The target is a thioredoxin-dependent peroxiredoxin from a Candidatus Bathyarchaeota archaeon.

Target sequence: MLLEIGDFAPDFTLVSDEGKTISLKDFRGKRVVLYFYPKDGTSGCTREAREFSKLHEKFRKENTAIIGISMDDVESHRKFKMENNIPFILLSDPEGEVLKKYGVLEEPVNKEAPYRSVVRTTFLINEDGRIVKIYKRVNPKSHAEACLLDLKSLTR

Starting minibinder sequence: MKFFTEEEILRAARLARRARIERLARERAGGDPEETERALREGARHYYRAFFAEAERRRERAQ

This is the structural model for those sequences.
């Protein structure tokens, strides 16, 4: 499924690291940085989460929630969040259904890569629930700052 | 004495442009709900693509 700027972000309901059921539609009235990452605890995913965490209060000032989604289970998210002092929501999509809806799962291309891989992707979603920017194949090093700069540009 | 800062004027222009695109989308759809949403989606696409392209150009000029 190919999502484009202007589309409503597909709704979902997933369980958070705290065991709460959370739906995307609960965030109407707020902006959302919705990011998809491959796996808790890897160096790239840790870097990405830490960079978002450093800027968390600045995102809050832009009326923005940060939400991370991976196929890891709730217990893995709890540990990852504690180990890295992550102040934002991590949601568990163990069957990859939401990842599929957002088009961030790539199919295996040969026997050397026999598993689906998660494309590191971020969606900026406005207060009405529309996608306003998409960052594909994200580099964790400077991504959070780029998102914040773009959100500040949207604040009038 | 100035009545508005440059920042306030630029913000007002952006809000007016967004509002105008939304109004035109509703007018063209003629009240049909599916056509209204299609038009609003396309309008938002064009607006935000242009918005971020211009924001990037402004950042490049400031360097």
């Amino acid at each position: 499924m190919l999502l484009e700027i202007g589309d409503f972000a597909p709704d979902f309901t997933l369980v958070s690291d705290e065991g709460k059921t959370i739906s995307l539609k609960d965030f109407r009235g707020k902006r959302v940085v919705l990011y998809f990452y491959p796996k808790d605890g890897t160096s790239g995913c840790t870097r990405e989460a830490r960079e978002f965490s450093k800027l968390h209060e600045k995102f809050r000032k832009e009326n923005t929630a940060i939400i991370g989604i991976s196929m890891d289970d709730v217990e893995s998210h709890r540990k990852f969040k504690m180990e890295n002092n992550i102040p934002f929501i991590l949601l568990s999509d163990p069957e990859g259904e939401v990842l599929k809806k957002y088009g961030v799962l790539e199919e295996p291309v040969n026997k050397e890569a026999p598993y689906r891989s998660v494309v590191r992707t971020t969606f900026l979603i406005n207060e009405d629930g529309r996608i306003v920017k998409i960052y594909k194949r994200v580099n964790p090093k400077s991504h959070a700052e780029a998102c914040l700069l773009d959100l500040k540009s949207l604040t009038r | 004495m100035k009545f508005f800062t440059e920042e306030e004027i630029l913000r007002a222009a952006r809000l007016a442009r967004r509002a105008r695109i939304e109004r035109l989308a509703r007018e063209r759809a003629g009240g049909d709900p599916e056509e209204t949403e299609r038009a609003l989606r396309e309008g938002a696409r064009h607006y935000y693509r242009a918005f971020f392209a211009e924001a990037e150009r402004r950042r490049e000029r400031a360097q």

Every binding outcome here is computed from the interface of a predicted structure, and nothing is measured.

R41L, in the binder's third helix, is predicted to diminish binding sharply. In the starting design, binder Arg41 rests against target Gly6 and Asp7 and forms a salt bridge with the aspartate. With leucine there, the binder has no reliable placement on the target. A hydrophobic side chain probably suits this polar spot poorly. The starting design remains the parent sequence, on which the next variant is built.

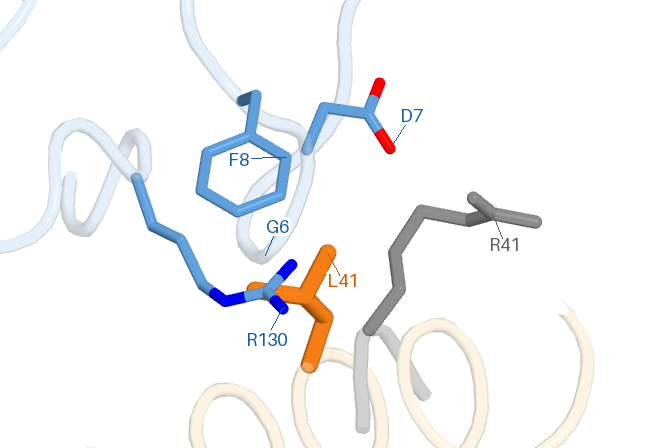
R41L laid onto the parent's pose, with the old side chain in gray, the new one in orange, and target Gly6, Asp7, Phe8 and Arg130 in blue. Only one of the repeated predictions is pictured each time, with dashes for its possible hydrogen bonds; only those that persist from model to model count as bonds in the text.

A16P+R41E+R61E comes out ahead in the prediction. In a binder loop, Pro16 lies against target Arg156, where alanine had no lasting contact, while binder position 61 has no steady partner before or after. The other differences look unhelpful: binder Glu41 and Glu22 sit near the like charges of target Asp7 and Asp128, respectively, and binder Glu37 leaves target Phe8. Proline may help through its contact or by stiffening the loop, but no single change can be credited. All three enter the parent sequence.

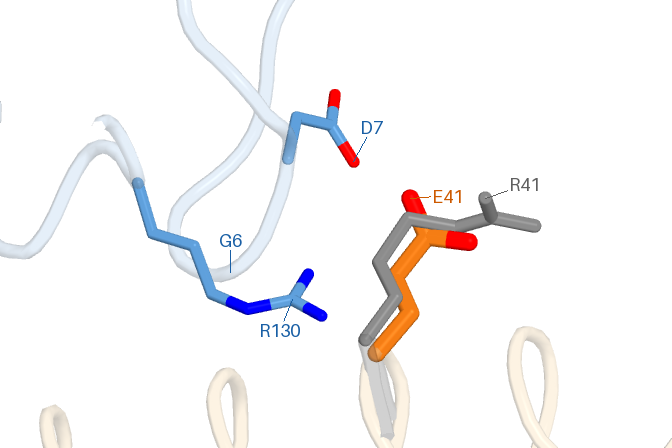
The R41E change beside target Gly6, Asp7 and Arg130.

The predicted effect of F51L is strongly negative. Phe51, on the binder's third helix, lies against Ser153 and Leu154 in a target helix, and the leucine variant cannot be positioned with confidence. Leucine is also hydrophobic, so the result suggests that this patch needs the reach or broad face of an aromatic ring.

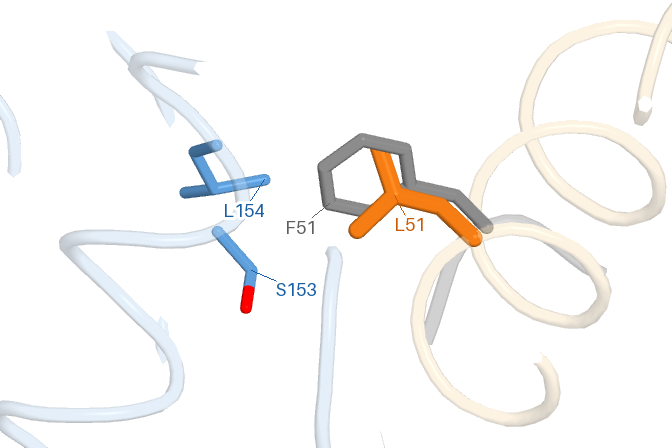
F51L with target Ser153 and Leu154.

R45T is computed to be highly unfavorable. In the starting complex, binder Arg45 reaches from the third helix into a target loop, pairing with Glu4 and Asp7, lying along Glu4 and Ile5, and hydrogen bonding to the Ile5 backbone. Threonine is short, uncharged and less suited to a helix, any of which could explain why no convincing complex emerges.

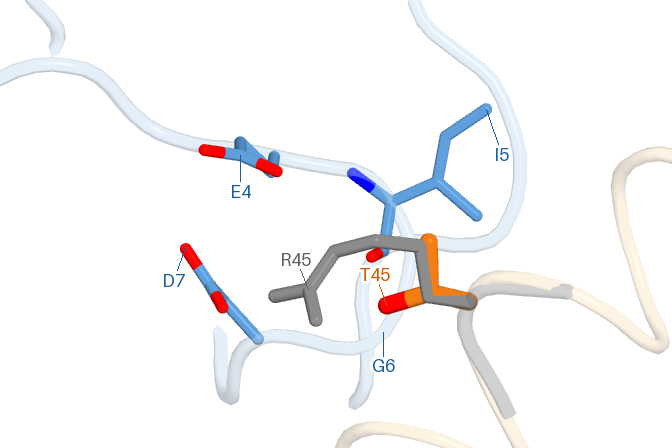
R45T superimposed on the parent's pose, alongside target Glu4, Ile5, Gly6 and Asp7.

E37M+A44N+Y48I falls far behind in the prediction, leaving the binding mode uncertain. In the parent sequence, binder Glu37 forms a salt bridge with target Arg130, and binder Ala44 only grazes target Ile5, Gly6 and Arg130. Binder Tyr48 hydrogen bonds to target Asn126 while resting on target Val132 and Leu154. The variant removes both a charge and an aromatic ring from the third helix, so the loss cannot be assigned to one position.

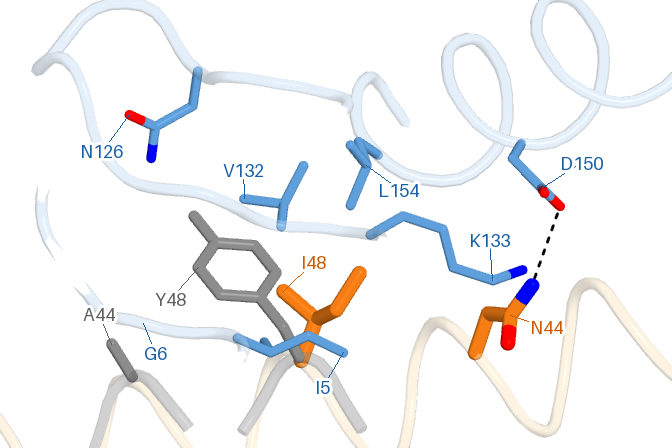
Y48I and A44N among target residues including Ile5, Gly6, Asn126, Val132 and Leu154.

For E41K+A44N+Y48N, the predicted effect is large and negative. Lysine at binder position 41 should relieve the repulsion from target Asp7, yet no dependable complex results. Asparagine at binder position 48 can hydrogen bond but has no ring to cover target Val132 and Leu154. That is a plausible cause, although binder Asn44, a poorer helix former than alanine, may contribute.

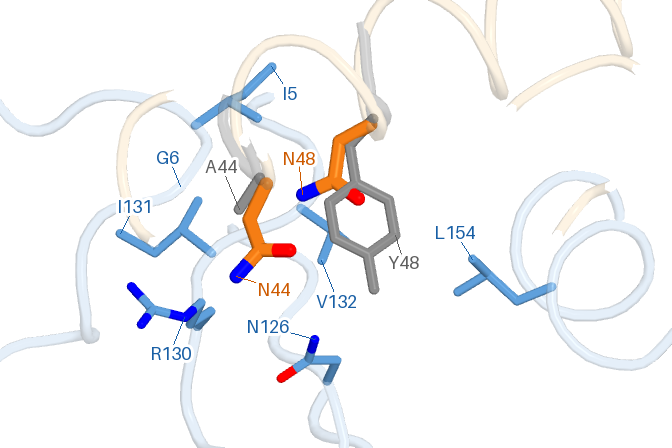
Y48N and A44N overlaid on the parent's pose, near target Ile5, Asn126, Arg130, Val132 and Leu154.

Y48W is predicted to diminish binding greatly. Tryptophan keeps the position aromatic, but the binder no longer settles into a credible position. The larger ring may not fit against target Val132 and Leu154, and it lacks the hydroxyl with which tyrosine can bond to target Asn126. Aromatic character alone appears insufficient here.

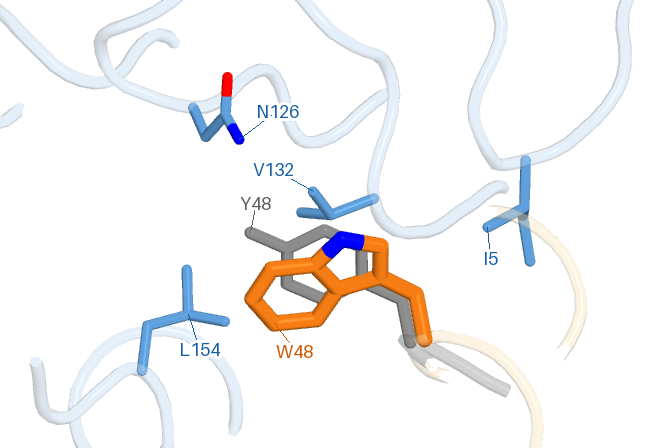
Y48W surrounded by target Ile5, Asn126, Val132 and Leu154.

E41R, which restores the starting residue, is predicted to boost binding. Binder Arg41 lies against target Asp7, replacing a close approach of two negative charges with a complementary pair, though without a steady salt bridge. Binder Glu37 regains target Phe8, while binder Arg45 loses its hydrogen bond to the backbone of target Ile5. The earlier gain therefore seems to have come despite R41E. This variant becomes the parent sequence, differing from the start by A16P+R61E.

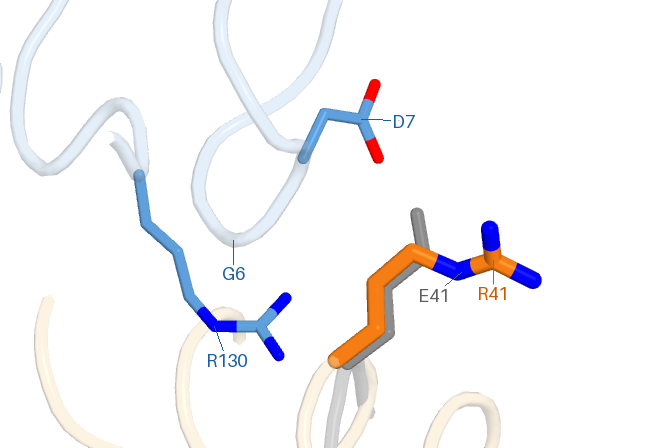
E41R next to target Gly6, Asp7 and Arg130.

On its own, Y48I is computed to be very unfavorable. Isoleucine is hydrophobic, but it cannot hydrogen bond to target Asn126 and probably cannot span target Val132 and Leu154 as tyrosine does. The binder's placement becomes unreliable. Together with the tryptophan result, this suggests that the site depends on tyrosine's particular pairing of a flat ring and a polar tip.

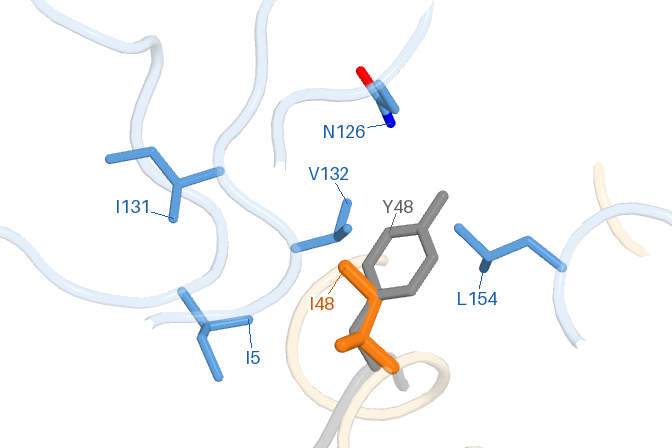
Y48I placed on the parent's pose, with target Ile5, Asn126, Ile131, Val132 and Leu154.

L40R+A44Y+F51Y comes out far behind in the prediction. Several contacts are nevertheless added: binder Tyr44 meets target Arg130, binder Tyr48 reaches target Ile5, and binder Tyr51 keeps the old packing while hydrogen bonding to the backbone of target Ser153. However, binder Arg40 presses a positive charge against target Arg130, which leucine only brushed, and binder Glu37 loses target Phe8. Repulsion or crowding around the target arginine may outweigh the gains, but the three changes are not separated.

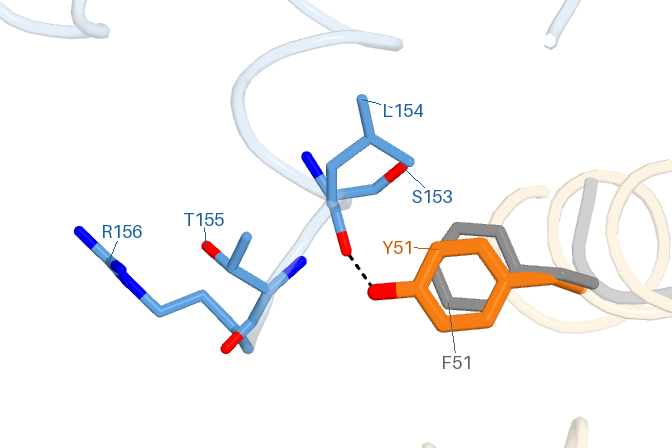
The F51Y change beside target Ser153, Leu154, Thr155 and Arg156.

L40W+R45L+F52K has a strongly negative predicted effect, with no well-defined complex. Losing binder Arg45 removes the partner of target Glu4. Binder Phe52, which sits against target Val132, Lys133, Asp150 and Leu154, gives way to a flexible, charged chain that seems ill suited to a partly hydrophobic patch with its own lysine. Binder Trp40 also adds bulk near target Arg130. Any of these could be responsible.

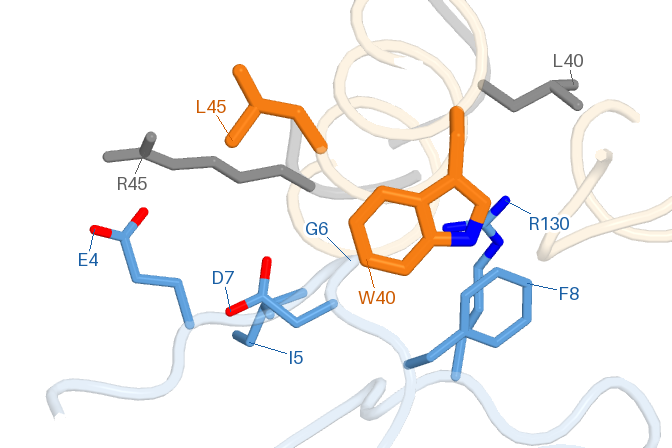
R45L and L40W laid onto the parent's pose, with target Glu4 through Phe8 and Arg130.

R59Q is predicted to diminish binding by a wide margin. Near the end of the third helix, binder Arg59 forms a salt bridge with target Asp150, whereas glutamine makes no persistent contact. Glutamine is polar and comfortable in a helix, so the missing charge and shorter reach are the likely causes.

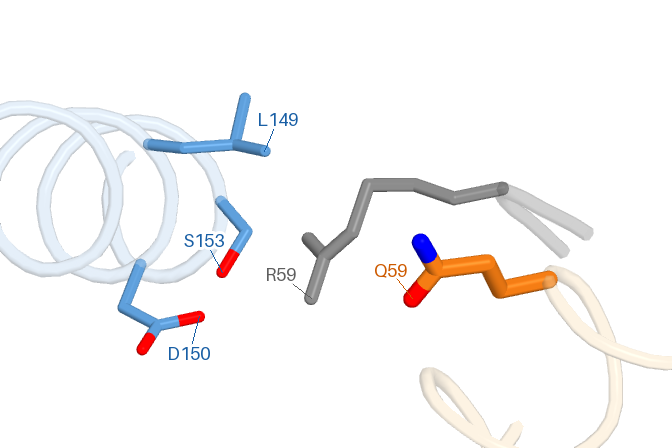
R59Q with target Leu149, Asp150 and Ser153.

E22D+A44V+R45I is computed to be strongly unfavorable. Binder Asp22 keeps a negative charge near target Asp128, which loses its salt bridge to binder Arg18. Binder Val44 gains packing against target Gly6 and Arg130, but binder Ile45 only skims target Ile5 and Gly6. Binder Arg41 trades its packing on target Asp7 for salt bridges with target Glu4 and Asp7, and binder Glu37 leaves target Phe8. The new charge pairs apparently cannot offset the losses, and the blame may be shared.

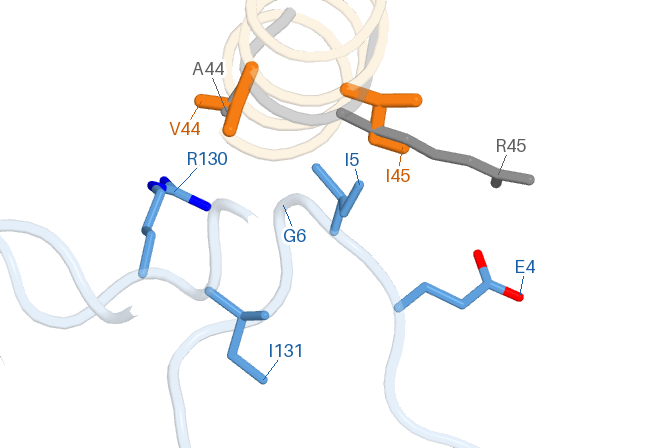
A44V and R45I near target Glu4, Ile5, Gly6, Arg130 and Ile131.

The predicted effect of A44F is positive. Where alanine made only glancing contact, binder Phe44 lies against target Arg130, and binder Tyr48 gains contact with target Ile5. The ring probably fills spare room, and an aromatic face is a good partner for arginine. Similar contacts arose with Tyr44, which hints that the earlier loss came from its companion changes or its hydroxyl. A44F joins the parent sequence.

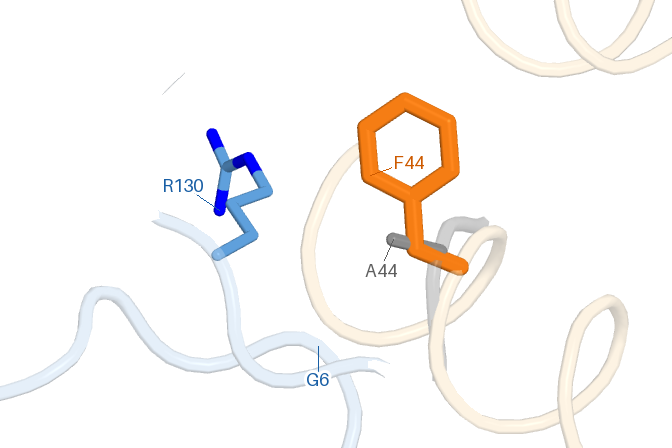
A44F beside target Gly6 and Arg130.

R11E comes out about level in the prediction. Position 11, in the binder's first helix, has no lasting contact with the target as either arginine or glutamate, which is consistent with a neutral charge reversal. The parent sequence keeps Arg11.

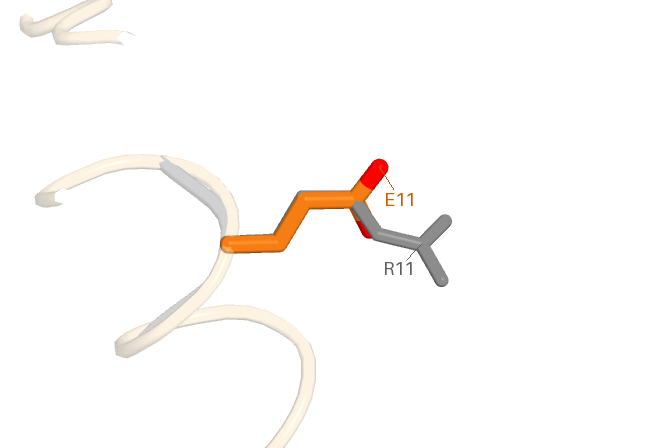
R11E on the binder, with no target residue close enough to be drawn.

E37A+F51Y+F52Y is predicted to diminish binding severely, and the binder's position becomes uncertain. Alanine cannot reproduce binder Glu37's salt bridge with target Arg130 and is probably too short to reach target Phe8. The two tyrosines add hydroxyls to rings that lie against target Leu154, where burying a polar group could be costly. This variant does not show which change matters most.

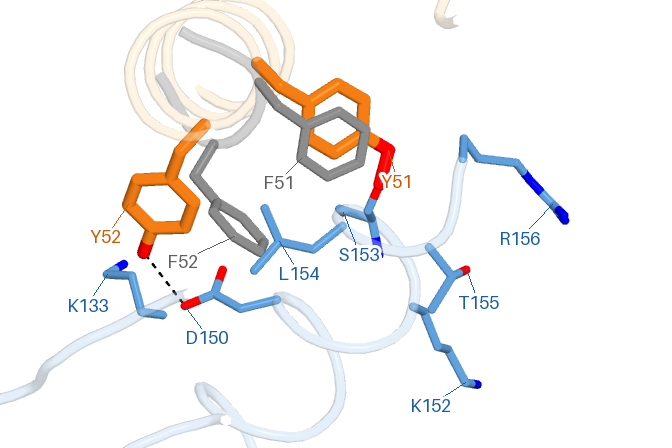
F52Y and F51Y among target residues including Lys133, Asp150, Ser153 and Leu154.

R49Y comes out behind in the prediction. On the third helix, binder Tyr49 rests against target Ile5, which arginine hardly reached, and binder Arg41 gains a salt bridge with target Asp7. These added contacts do not explain the decline, and the parent sequence keeps Arg49.

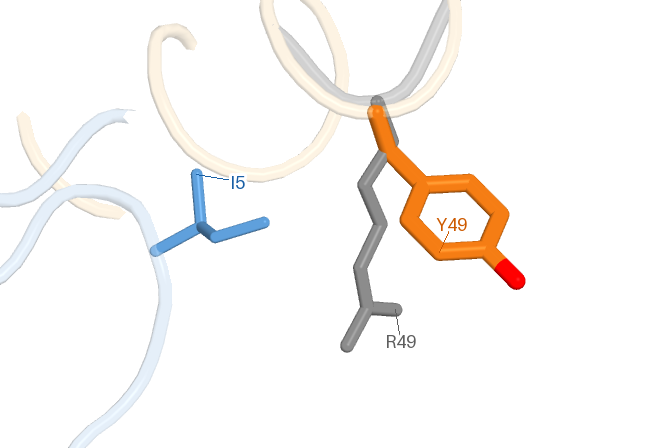
R49Y next to target Ile5.

E6R is computed to be highly unfavorable. Neither residue at this position in the binder's first helix holds a contact with the target, and the only new interaction is a salt bridge between binder Arg41 and target Asp7. The contacts offer no explanation. An effect on the binder's own fold or charge balance is possible.

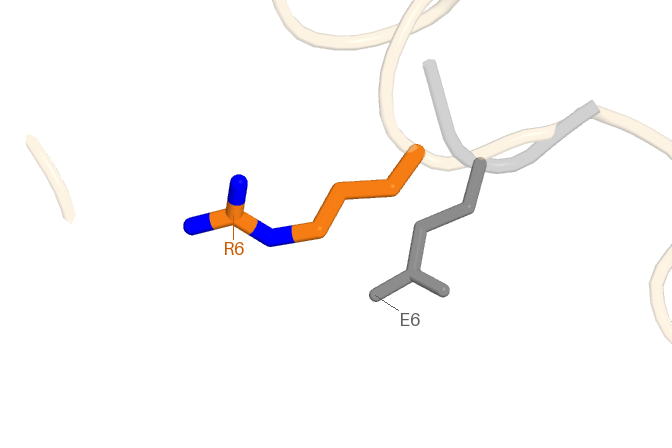
E6R on the binder, with no target residue near enough to show.

With E37M alone, the predicted effect is strongly negative. Binder Glu37 pairs with target Arg130 and rests against target Phe8, while methionine maintains neither contact. Binder Arg41 exchanges its packing on target Asp7 for a salt bridge, evidently without compensating. The carboxylate probably secures this end of the third helix, and the change is not kept.

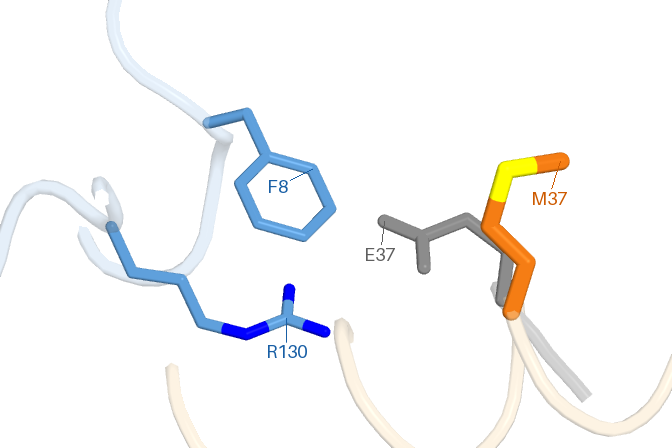
E37M with target Phe8 and Arg130.

The best design overall carries A16P+A44F+R61E. It comes out far ahead of the start in the prediction, and its interface is modelled with confidence.

Final sequence: MKFFTEEEILRAARLPRRARIERLARERAGGDPEETERALREGFRHYYRAFFAEAERRREEAQ

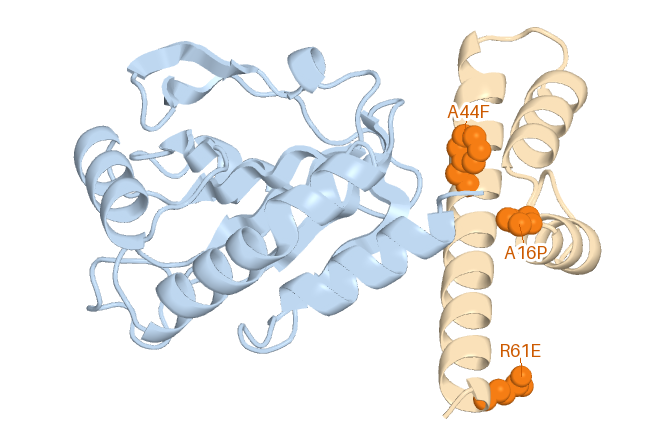
The whole final complex, with the target in pale blue, the binder in pale orange, and the side chains that differ from the start as orange spheres.

For this target, the predictions favor a binder helix with an aromatic center and complementary charges on either side. In the center, binder Phe44 covers target Arg130, and binder Tyr48 hydrogen bonds to target Asn126 while touching target Ile5, Val132 and Leu154. Binder Phe51 and Phe52 both meet target Leu154 and its surroundings. Single changes support phenylalanine at 44 and 51 and tyrosine at 48, whereas the case for Phe52 rests on its contacts and on combined changes.

Around this center, the favored binder residues are Glu37 for target Arg130, Arg41 for target Asp7, Arg45 for target Glu4 and Arg59 for target Asp150. From the second helix, binder Arg18 pairs with target Asp128, although it is never varied. Binder Pro16 and Glu61 appear helpful as a pair, but neither is among the final interface's steady contacts.

The predictions argue against replacing the paired charges with neutral side chains, setting like charges beside target Asp7 or probably Arg130, and exchanging the rings at binder positions 48 and 51 for aliphatic groups. They favor added bulk at binder position 44, but not tryptophan at 48 or tyrosine at 49. An extra contact is no guarantee of better predicted binding, and a residue with no steady contact, such as binder Glu6, is not necessarily free to change.